# Editing an antibody Fv against a molybdopterin synthase sulfur carrier subunit

Target, the molybdopterin synthase sulfur carrier subunit from a hydrothermal vent metagenome: MAIKILFFGILSSKTGTKETTAEVSGAATPLSDIIKELKERFPELPDGPFIYAVNEEQVATSHNIKDGDEIAIMPPFAGG

Starting Fv, numbered sequentially along each chain: VH: QVQLQQWGAGLLKPSETLSLTCAVYGGSLSFYWWSWIRQPPGKGLEWIGEIDFLGNANYNPSLKSRVTISVDTSKNQFSLKLSSVTAADTAVYYCARTTTISLGPPTVNWGQGTLVTVSS VL: DVVMTQSPLSLPVTPGEPASISCRSSQSLVNSDGNTLLDWYLQKPGQSPQLLIYLVSNRASGVPDRFSGSGSGTDFTLKISRVEAEDVGVYYCMQEINFLYTFGQGTKVEIK

Predicted complex (target, then binder):
Amino acid sequence: MAIKILFFGILSSKTGTKETTAEVSGAATPLSDIIKELKERFPELPDGPFIYAVNEEQVATSHNIKDGDEIAIMPPFAGG
Amino acid sequence: QVQLQQWGAGLLKPSETLSLTCAVYGGSLSFYWWSWIRQPPGKGLEWIGEIDFLGNANYNPSLKSRVTISVDTSKNQFSLKLSSVTAADTAVYYCARTTTISLGPPTVNWGQGTLVTVSS
Amino acid sequence: DVVMTQSPLSLPVTPGEPASISCRSSQSLVNSDGNTLLDWYLQKPGQSPQLLIYLVSNRASGVPDRFSGSGSGTDFTLKISRVEAEDVGVYYCMQEINFLYTFGQGTKVEIK
């Protein structure tokens, strides 16, 4: 199954793209597995930490990813 | 659903700064890219630039020295400034949400357009 | 800079007949994920532009199936299988490679 990943802020500049996709197998893939793959694919990404949202809601890296999920990855920042 | 409404001065003199604002209704700026596009009367479309909700912007290289796009999340608005205008900057200016990047159908919405005339 | 070239620039049509619009880019529009970043917009008279086709061949929501897109690399085509009166307007191709966006010159489709 395919999921979409969006990079916001400086992360889009670091990766050279606003978006990418990842293929996930199985029904219960934690976000941490996706992040590990992304760091391998985009070595320019900083070590972290990042802020993550799934379908526009902030989540922890233990969150399980479902088919059709959209993941947003953002740099940390002081609140607004 | 999501609607974009835009406003700003429609008549400028040469050397002034064009300033337009776009407000987003029925949705949030968050998690999207927001664009400005212009169209001189009787001519084609020209992309000016874009900004994400965190303030990261990309600009058309031909305009980059004169353009600034800003976002104000507290007002759910984004804006365009284009400095040192000339008659060549006379155009209808559109704001838009131009995110084609989603697993589902893209979420593209345009404002109604604002004619800005620069006197000669 | 990516240059987008459309042909024809003016396309008079008879309702019920097919129409075809060509768009050519000065460089490949394929990104690192293998997606081809070419979209089509329609601007009907007096309206803002509307997304018609995205990523070469995908119809946007609400777009009738008489519209189709095809192509690869640098050469792209928009086809209307049977033109209707509501299809009049200016058609633009647009590329979105490398954080830079470029429209073609536009093709004005009108009833002859």

All structures and outcomes here are computed predictions, not laboratory measurements.

Trial 1. The edit is heavy-chain F31→N, in CDR-H1, where the phenyl ring lies against target F8, A53, E56, A72 and M74. Carrying it, the binder is predicted to bind less well than the template (the best design so far, initially the starting Fv). Asparagine reaches only F8 and E56, and is probably too small and polar for this largely hydrophobic patch.

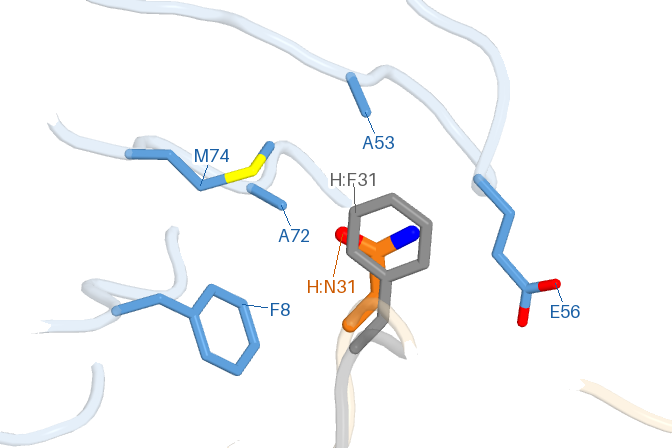
Heavy-chain F31→N beside target F8, A53, E56, A72 and M74, with the old side chain gray, the new one orange and target residues blue. These views use one predicted model apiece and draw its polar contacts as dashes; a bond that most other predictions lack is treated as absent in the text.

Trial 2. Heavy-chain N56→I replaces a CDR-H2 amide that hydrogen-bonds to target S12 and the G9 backbone. The predicted effect on binding is neutral. Isoleucine gives up both bonds and rests against target G9 and I10, so the bonds seem dispensable or offset by packing.

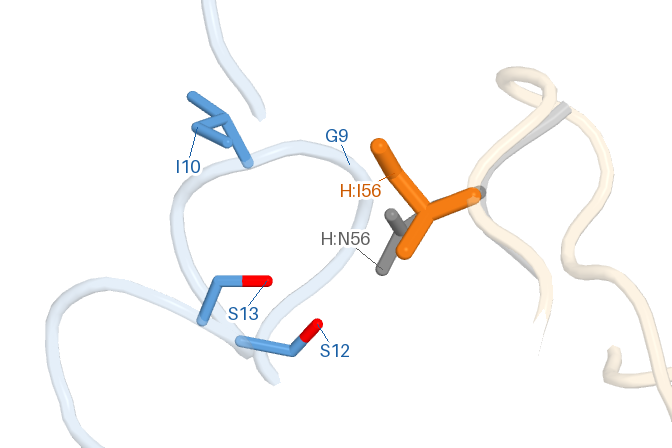
Heavy-chain N56→I beside target G9, I10, S12 and S13.

Trial 3. In heavy-chain L54→Q + L103→W, the first leucine (CDR-H2) contacts target F8, G9 and M74, and the second (CDR-H3) target A2, I3 and K4. Predicted affinity declines from the template. Glutamine bonds to the target's P75 backbone, tryptophan shifts to target T21, and heavy-chain N56 loses its hydrogen bonds. Losing either leucine's nonpolar fit could be responsible.

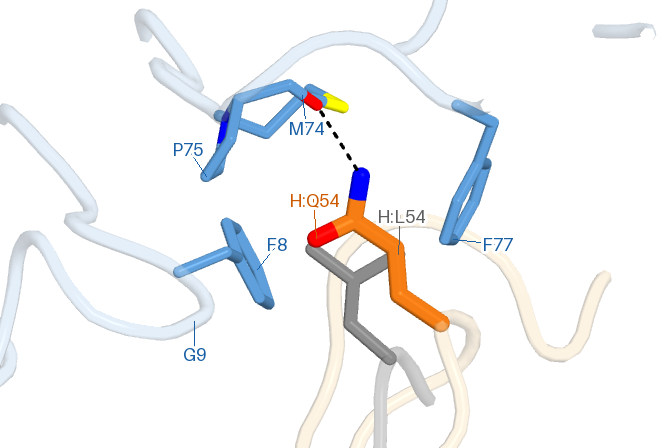
Heavy-chain L54→Q beside target F8, G9, M74, P75 and F77.

Trial 4. Heavy-chain D52→N + I101→V alters a CDR-H2 aspartate that touches target F8 and bonds to the G9 backbone, and a CDR-H3 isoleucine that grazes target K4, E19 and E70. The computed verdict is strongly detrimental. No reliable binding arrangement emerges, so contacts cannot explain why such conservative edits cost so much.

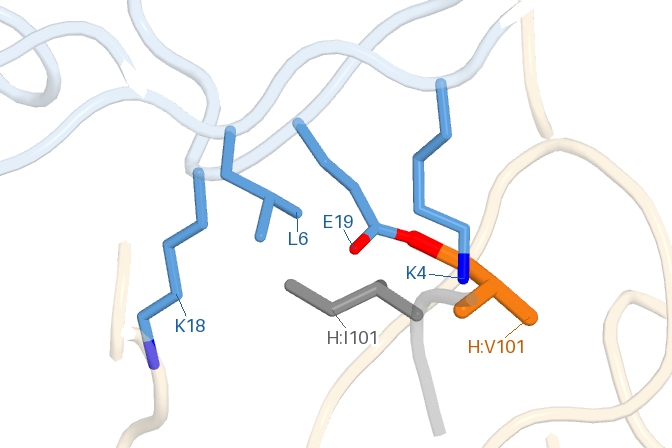
Heavy-chain I101→V with target K4, L6, K18 and E19.

Trial 5. Heavy-chain N58→L changes a CDR-H2 residue with no persistent target contact. Modelling suggests that recognition is essentially unaffected. Leucine also stays clear of the target, and small contact shifts elsewhere appear to make no net difference.

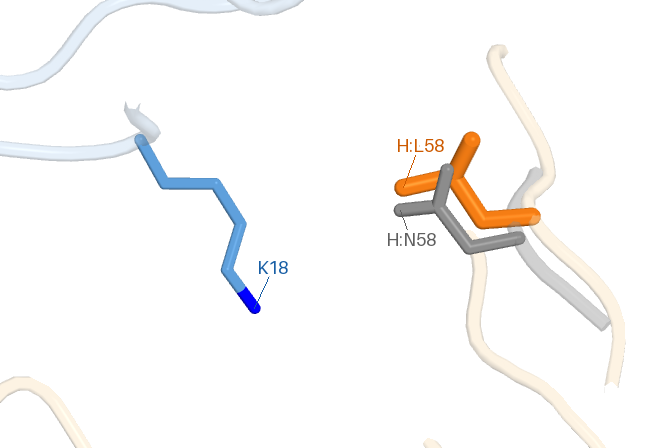
Heavy-chain N58→L with target K18.

Trial 6. Heavy-chain F31→K + W33→F changes two CDR-H1 aromatics, the first on the target's F8 patch and the second against target K18. With both, predicted binding is severely impaired. The complex cannot be placed with confidence. A charge on the hydrophobic patch is a plausible cause, though the smaller ring at 33 may contribute.

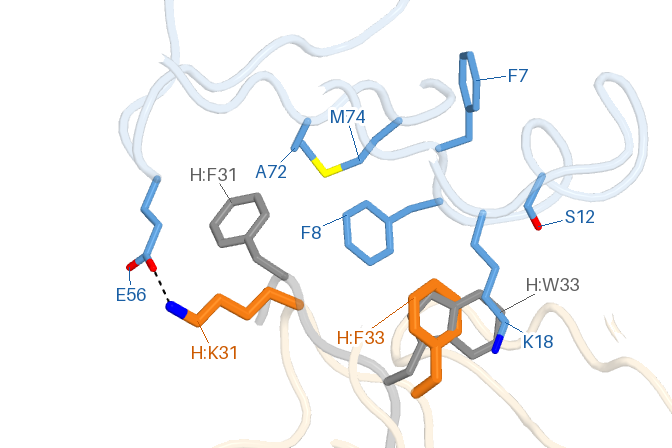
Heavy-chain F31→K + W33→F with target F8, K18, E56, A72 and M74.

Trial 7. Heavy-chain E50→Q + L103→Q replaces a CDR-H2 glutamate salt-bridged to target K18 and the leucine on target A2, I3 and K4. The computed effect is unfavorable for binding. The bridge becomes a hydrogen bond, and glutamine 103 loses target K4. Weaker charge pairing, poorer packing or both may be the cause.

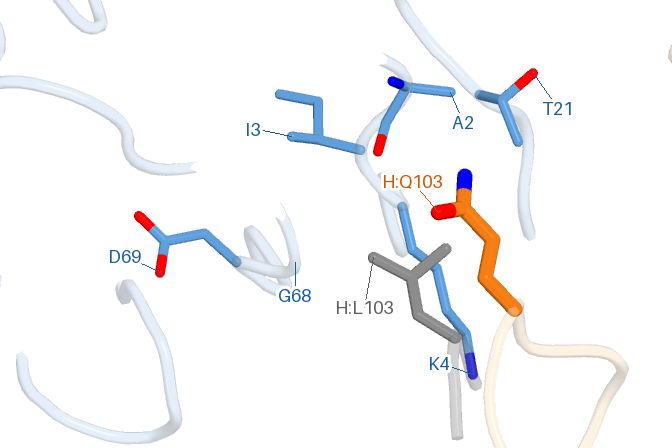
Heavy-chain L103→Q beside target A2, I3, K4 and T21.

Trial 8. Heavy-chain W33→E replaces the indole lying against target K18. Modelled affinity falls below the template's. Glutamate keeps that contact and adds a salt bridge, which suggests that a broad ring is worth more here than a second acid alongside heavy-chain E50.

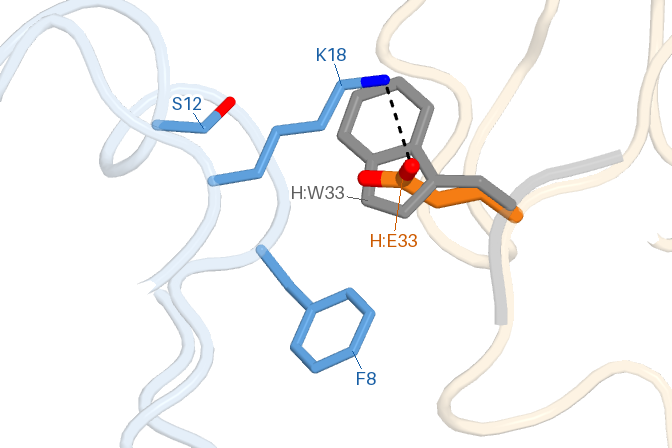
Heavy-chain W33→E beside target F8, S12 and K18.

Trial 9. Light-chain F99→L changes a CDR-L3 ring that contacts target S12, G16, T17 and K18. The predicted verdict is beneficial, and this variant becomes the template. Leucine keeps all but S12, which heavy-chain W33 now touches. The smaller side chain may let both chains settle better around this target loop.

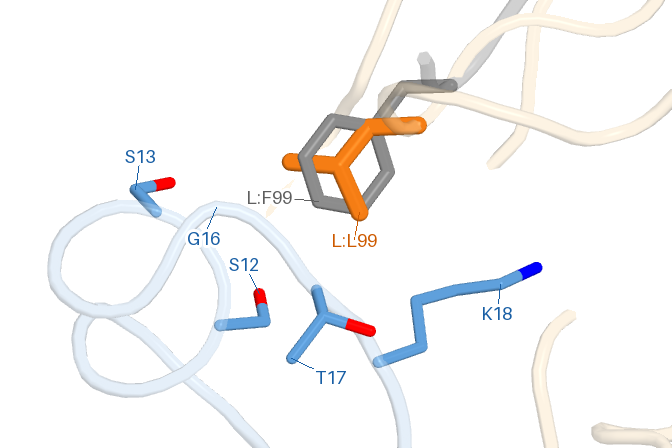
Light-chain F99→L beside target S12, S13, G16, T17 and K18.

Trial 10. Heavy-chain I101→R + S102→T alters two CDR-H3 residues whose backbones bond to target E19, the serine also touching target K4. Modelling suggests enhanced recognition, and both edits are carried forward. The backbone bonds persist, while threonine adds a side-chain bond to E19 and a backbone bond to K4. Heavy-chain T100 also bonds to K4, and light-chain E96 pairs with target K18. The loop seems better anchored to the target's strands, though neither edit can be credited alone.

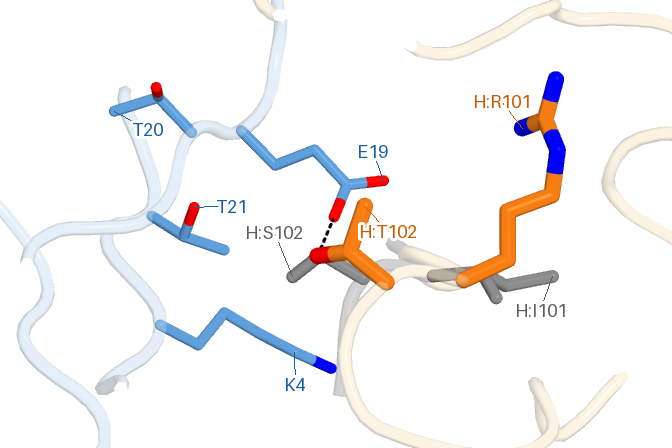
Heavy-chain I101→R + S102→T beside target K4, E19, T20 and T21.

Trial 11. In heavy-chain N56→T + T102→D, the asparagine bonds to target G9, S12 and S13, and the threonine to target K4 and E19. The resulting binder is predicted to be weaker than the template. All these bonds disappear, and aspartate sits near the like-charged E19. Since position 56 tolerated isoleucine, repulsion at 102 is the likelier cause.

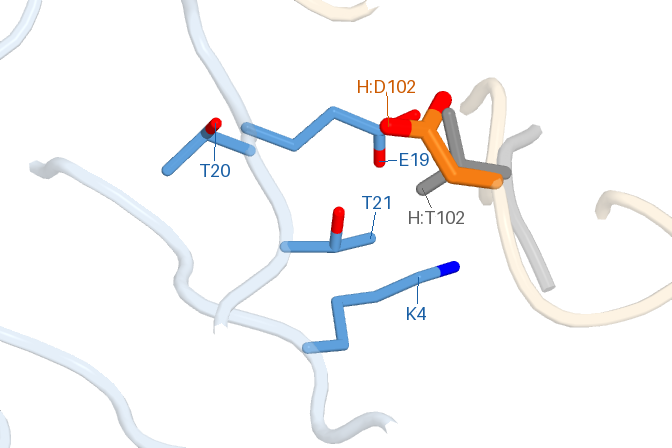
Heavy-chain T102→D beside target K4, E19, T20 and T21.

Trial 12. Heavy-chain E50→R + T100→I replaces the acid paired with target K18 and a CDR-H3 threonine that bonds to target K4 and touches L6 and E19. The predicted effect is highly unfavorable. Arginine puts positive charge beside K18, isoleucine only brushes E19, and heavy-chain R101 trades its E19 bond for a salt bridge to target E70. Repulsion and a dislodged loop probably both contribute.

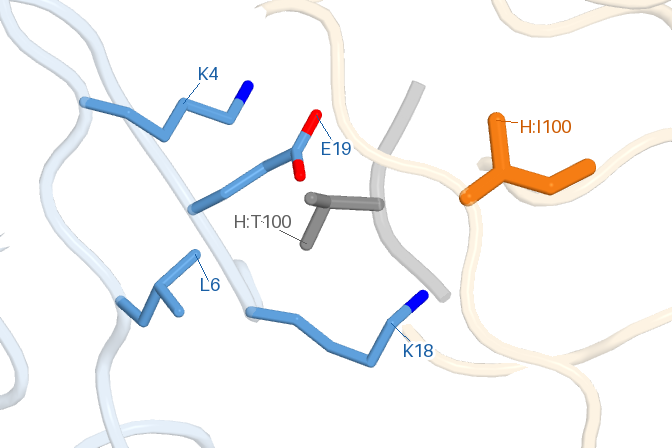
Heavy-chain T100→I beside target K4, L6, K18 and E19.

Trial 13. Heavy-chain T102→Y + L103→D changes the threonine bonded to target K4 and E19 and the leucine spanning target A2, I3, K4 and T21. Computed affinity drops relative to the template. Of the threonine's bonds, tyrosine keeps only the backbone one to E19, while aspartate touches K4 alone, forming a salt bridge. That bridge apparently cannot repay the lost bonds and packing.

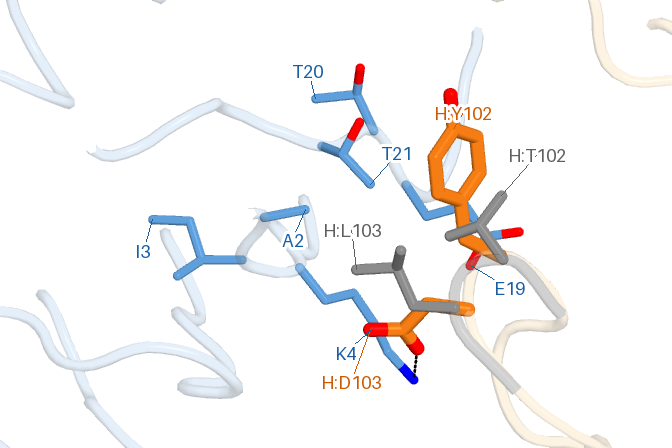
Heavy-chain T102→Y + L103→D beside target A2, I3, K4, E19, T20 and T21.

Trial 14. Heavy-chain E50→P + light-chain E96→I (CDR-L3) removes both acids paired with target K18. The modelled verdict is strongly detrimental. Proline merely touches the lysine, isoleucine has no lasting contact, and light-chain L99 and Y101 also let go of it. The lysine's site seems to come apart, perhaps with added backbone strain from proline.

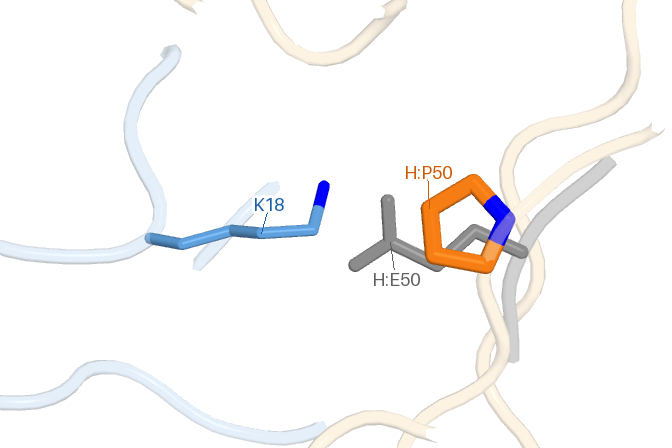
Heavy-chain E50→P beside target K18.

Trial 15. Heavy-chain N56→A shortens the residue bonded to target G9, S12 and S13. The prediction is that recognition stays about the same. Alanine only touches G9, so these bonds probably add little, perhaps because water satisfies the same groups equally well.

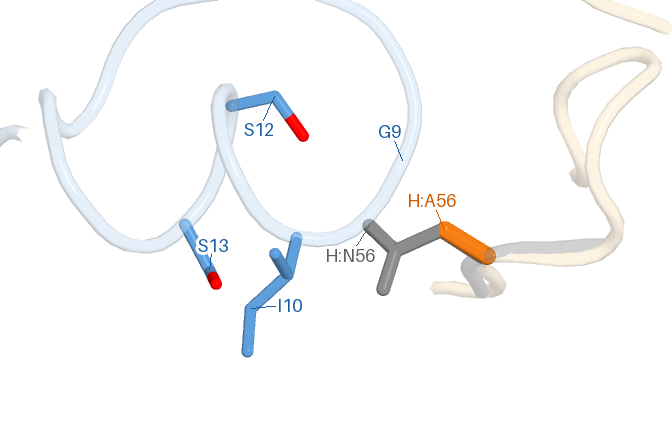
Heavy-chain N56→A beside target G9, I10, S12 and S13.

Trial 16. Heavy-chain D52→N + light-chain E96→Q neutralizes the acids bonded to the target's G9 backbone and K18, respectively. With these edits, binding is expected to be far weaker than the template's. Both interactions vanish, and heavy-chain T100 and R101 lose their bonds to target K4 and E19. The shared edit with trial 4 casts suspicion on position 52, whose carboxylate may accept a backbone hydrogen bond better than an amide does.

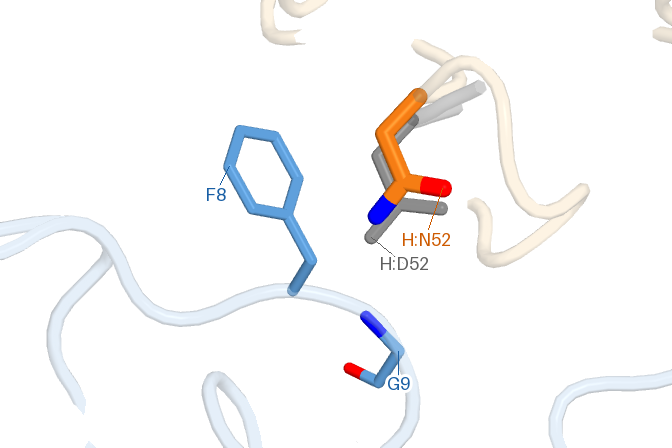
Heavy-chain D52→N beside target F8 and G9.

Trial 17. Heavy-chain W34→F (CDR-H1) + light-chain S32→R (CDR-L1) changes two residues without stable target contacts. The predicted effect is favorable, and both edits join the template. Arginine bonds to the target's R41 backbone, lies against F42 and forms a salt bridge with E44, although light-chain E96 loses its bridge to target K18. The arginine's reach is the likely benefit, but phenylalanine, still away from the target, could help indirectly.

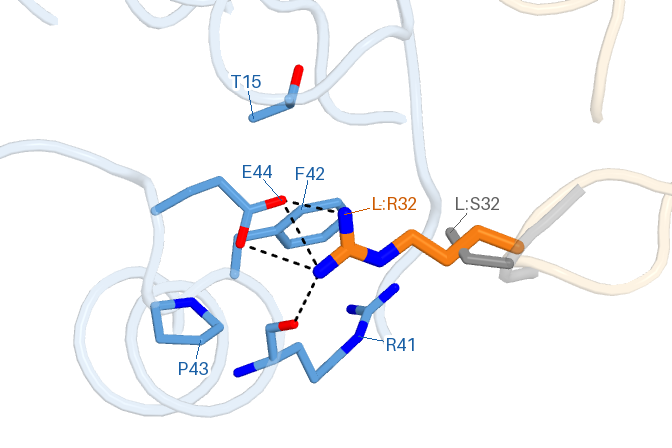
Light-chain S32→R beside target T15, R41, F42, P43 and E44.

Trial 18. Heavy-chain D52→T + T102→R replaces the aspartate bonded to the target's G9 backbone and the threonine bonded to target K4 and E19. Predicted affinity falls far below the template's. All these bonds are lost, and arginine lies against target E19 and T21 without forming a salt bridge. Two anchors seem to be gone at once, so their shares cannot be separated.

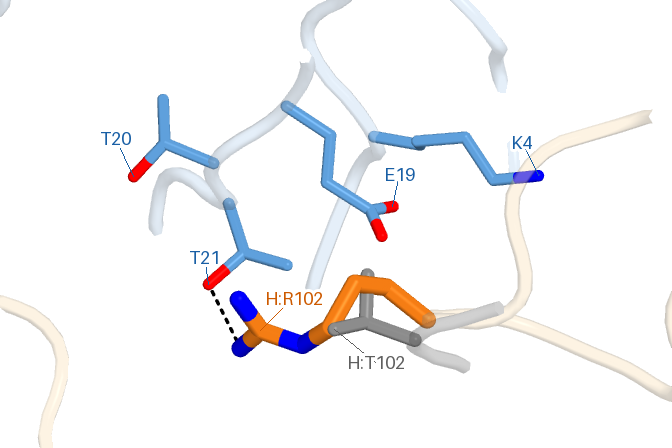
Heavy-chain T102→R beside target K4, E19, T20 and T21.

The best design comes from trial 17 and carries heavy-chain W34→F + I101→R + S102→T and light-chain S32→R + F99→L. Its interface is modelled with confidence, and it is predicted to bind far better than the starting Fv.

Final sequence: VH: QVQLQQWGAGLLKPSETLSLTCAVYGGSLSFYWFSWIRQPPGKGLEWIGEIDFLGNANYNPSLKSRVTISVDTSKNQFSLKLSSVTAADTAVYYCARTTTRTLGPPTVNWGQGTLVTVSS VL: DVVMTQSPLSLPVTPGEPASISCRSSQSLVNRDGNTLLDWYLQKPGQSPQLLIYLVSNRASGVPDRFSGSGSGTDFTLKISRVEAEDVGVYYCMQEINLLYTFGQGTKVEIK

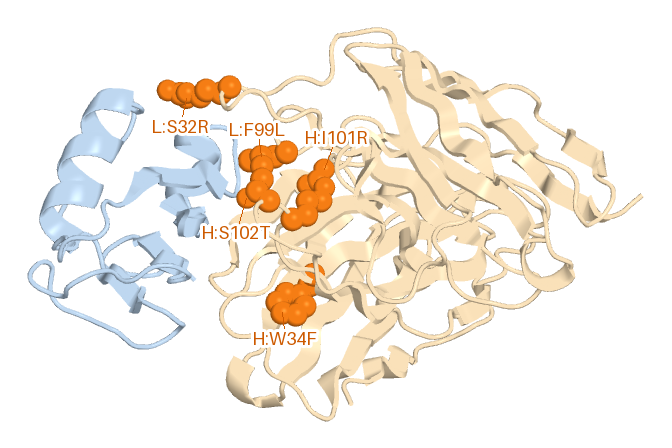
The final complex, with the target pale blue, the binder pale orange and side chains that differ from the start as orange spheres.

Against this target, the predictions favor nonpolar cover for the F8 and M74 patch, supplied by heavy-chain F31, F53 and L54, and an aspartate at heavy-chain 52 facing the G9 backbone. Around target K18 they favor an acid at heavy-chain 50, tryptophan at heavy-chain 33, and leucine over phenylalanine at light-chain 99, with light-chain Y101 providing a hydrogen bond. Along target K4 and E19, the preferred design has threonines at heavy-chain 100 and 102, flanking R101 and followed by nonpolar L103. Arginine at light-chain 32 extends the interface to target E44. Heavy-chain 56 and 58 appear tolerant. Several of these preferences, including those at heavy-chain 50 and 52, rest only on paired edits.

The predictions disfavor polar replacements on the hydrophobic patch, like charges beside target K18 or E19, and giving up broad packing for a single salt bridge.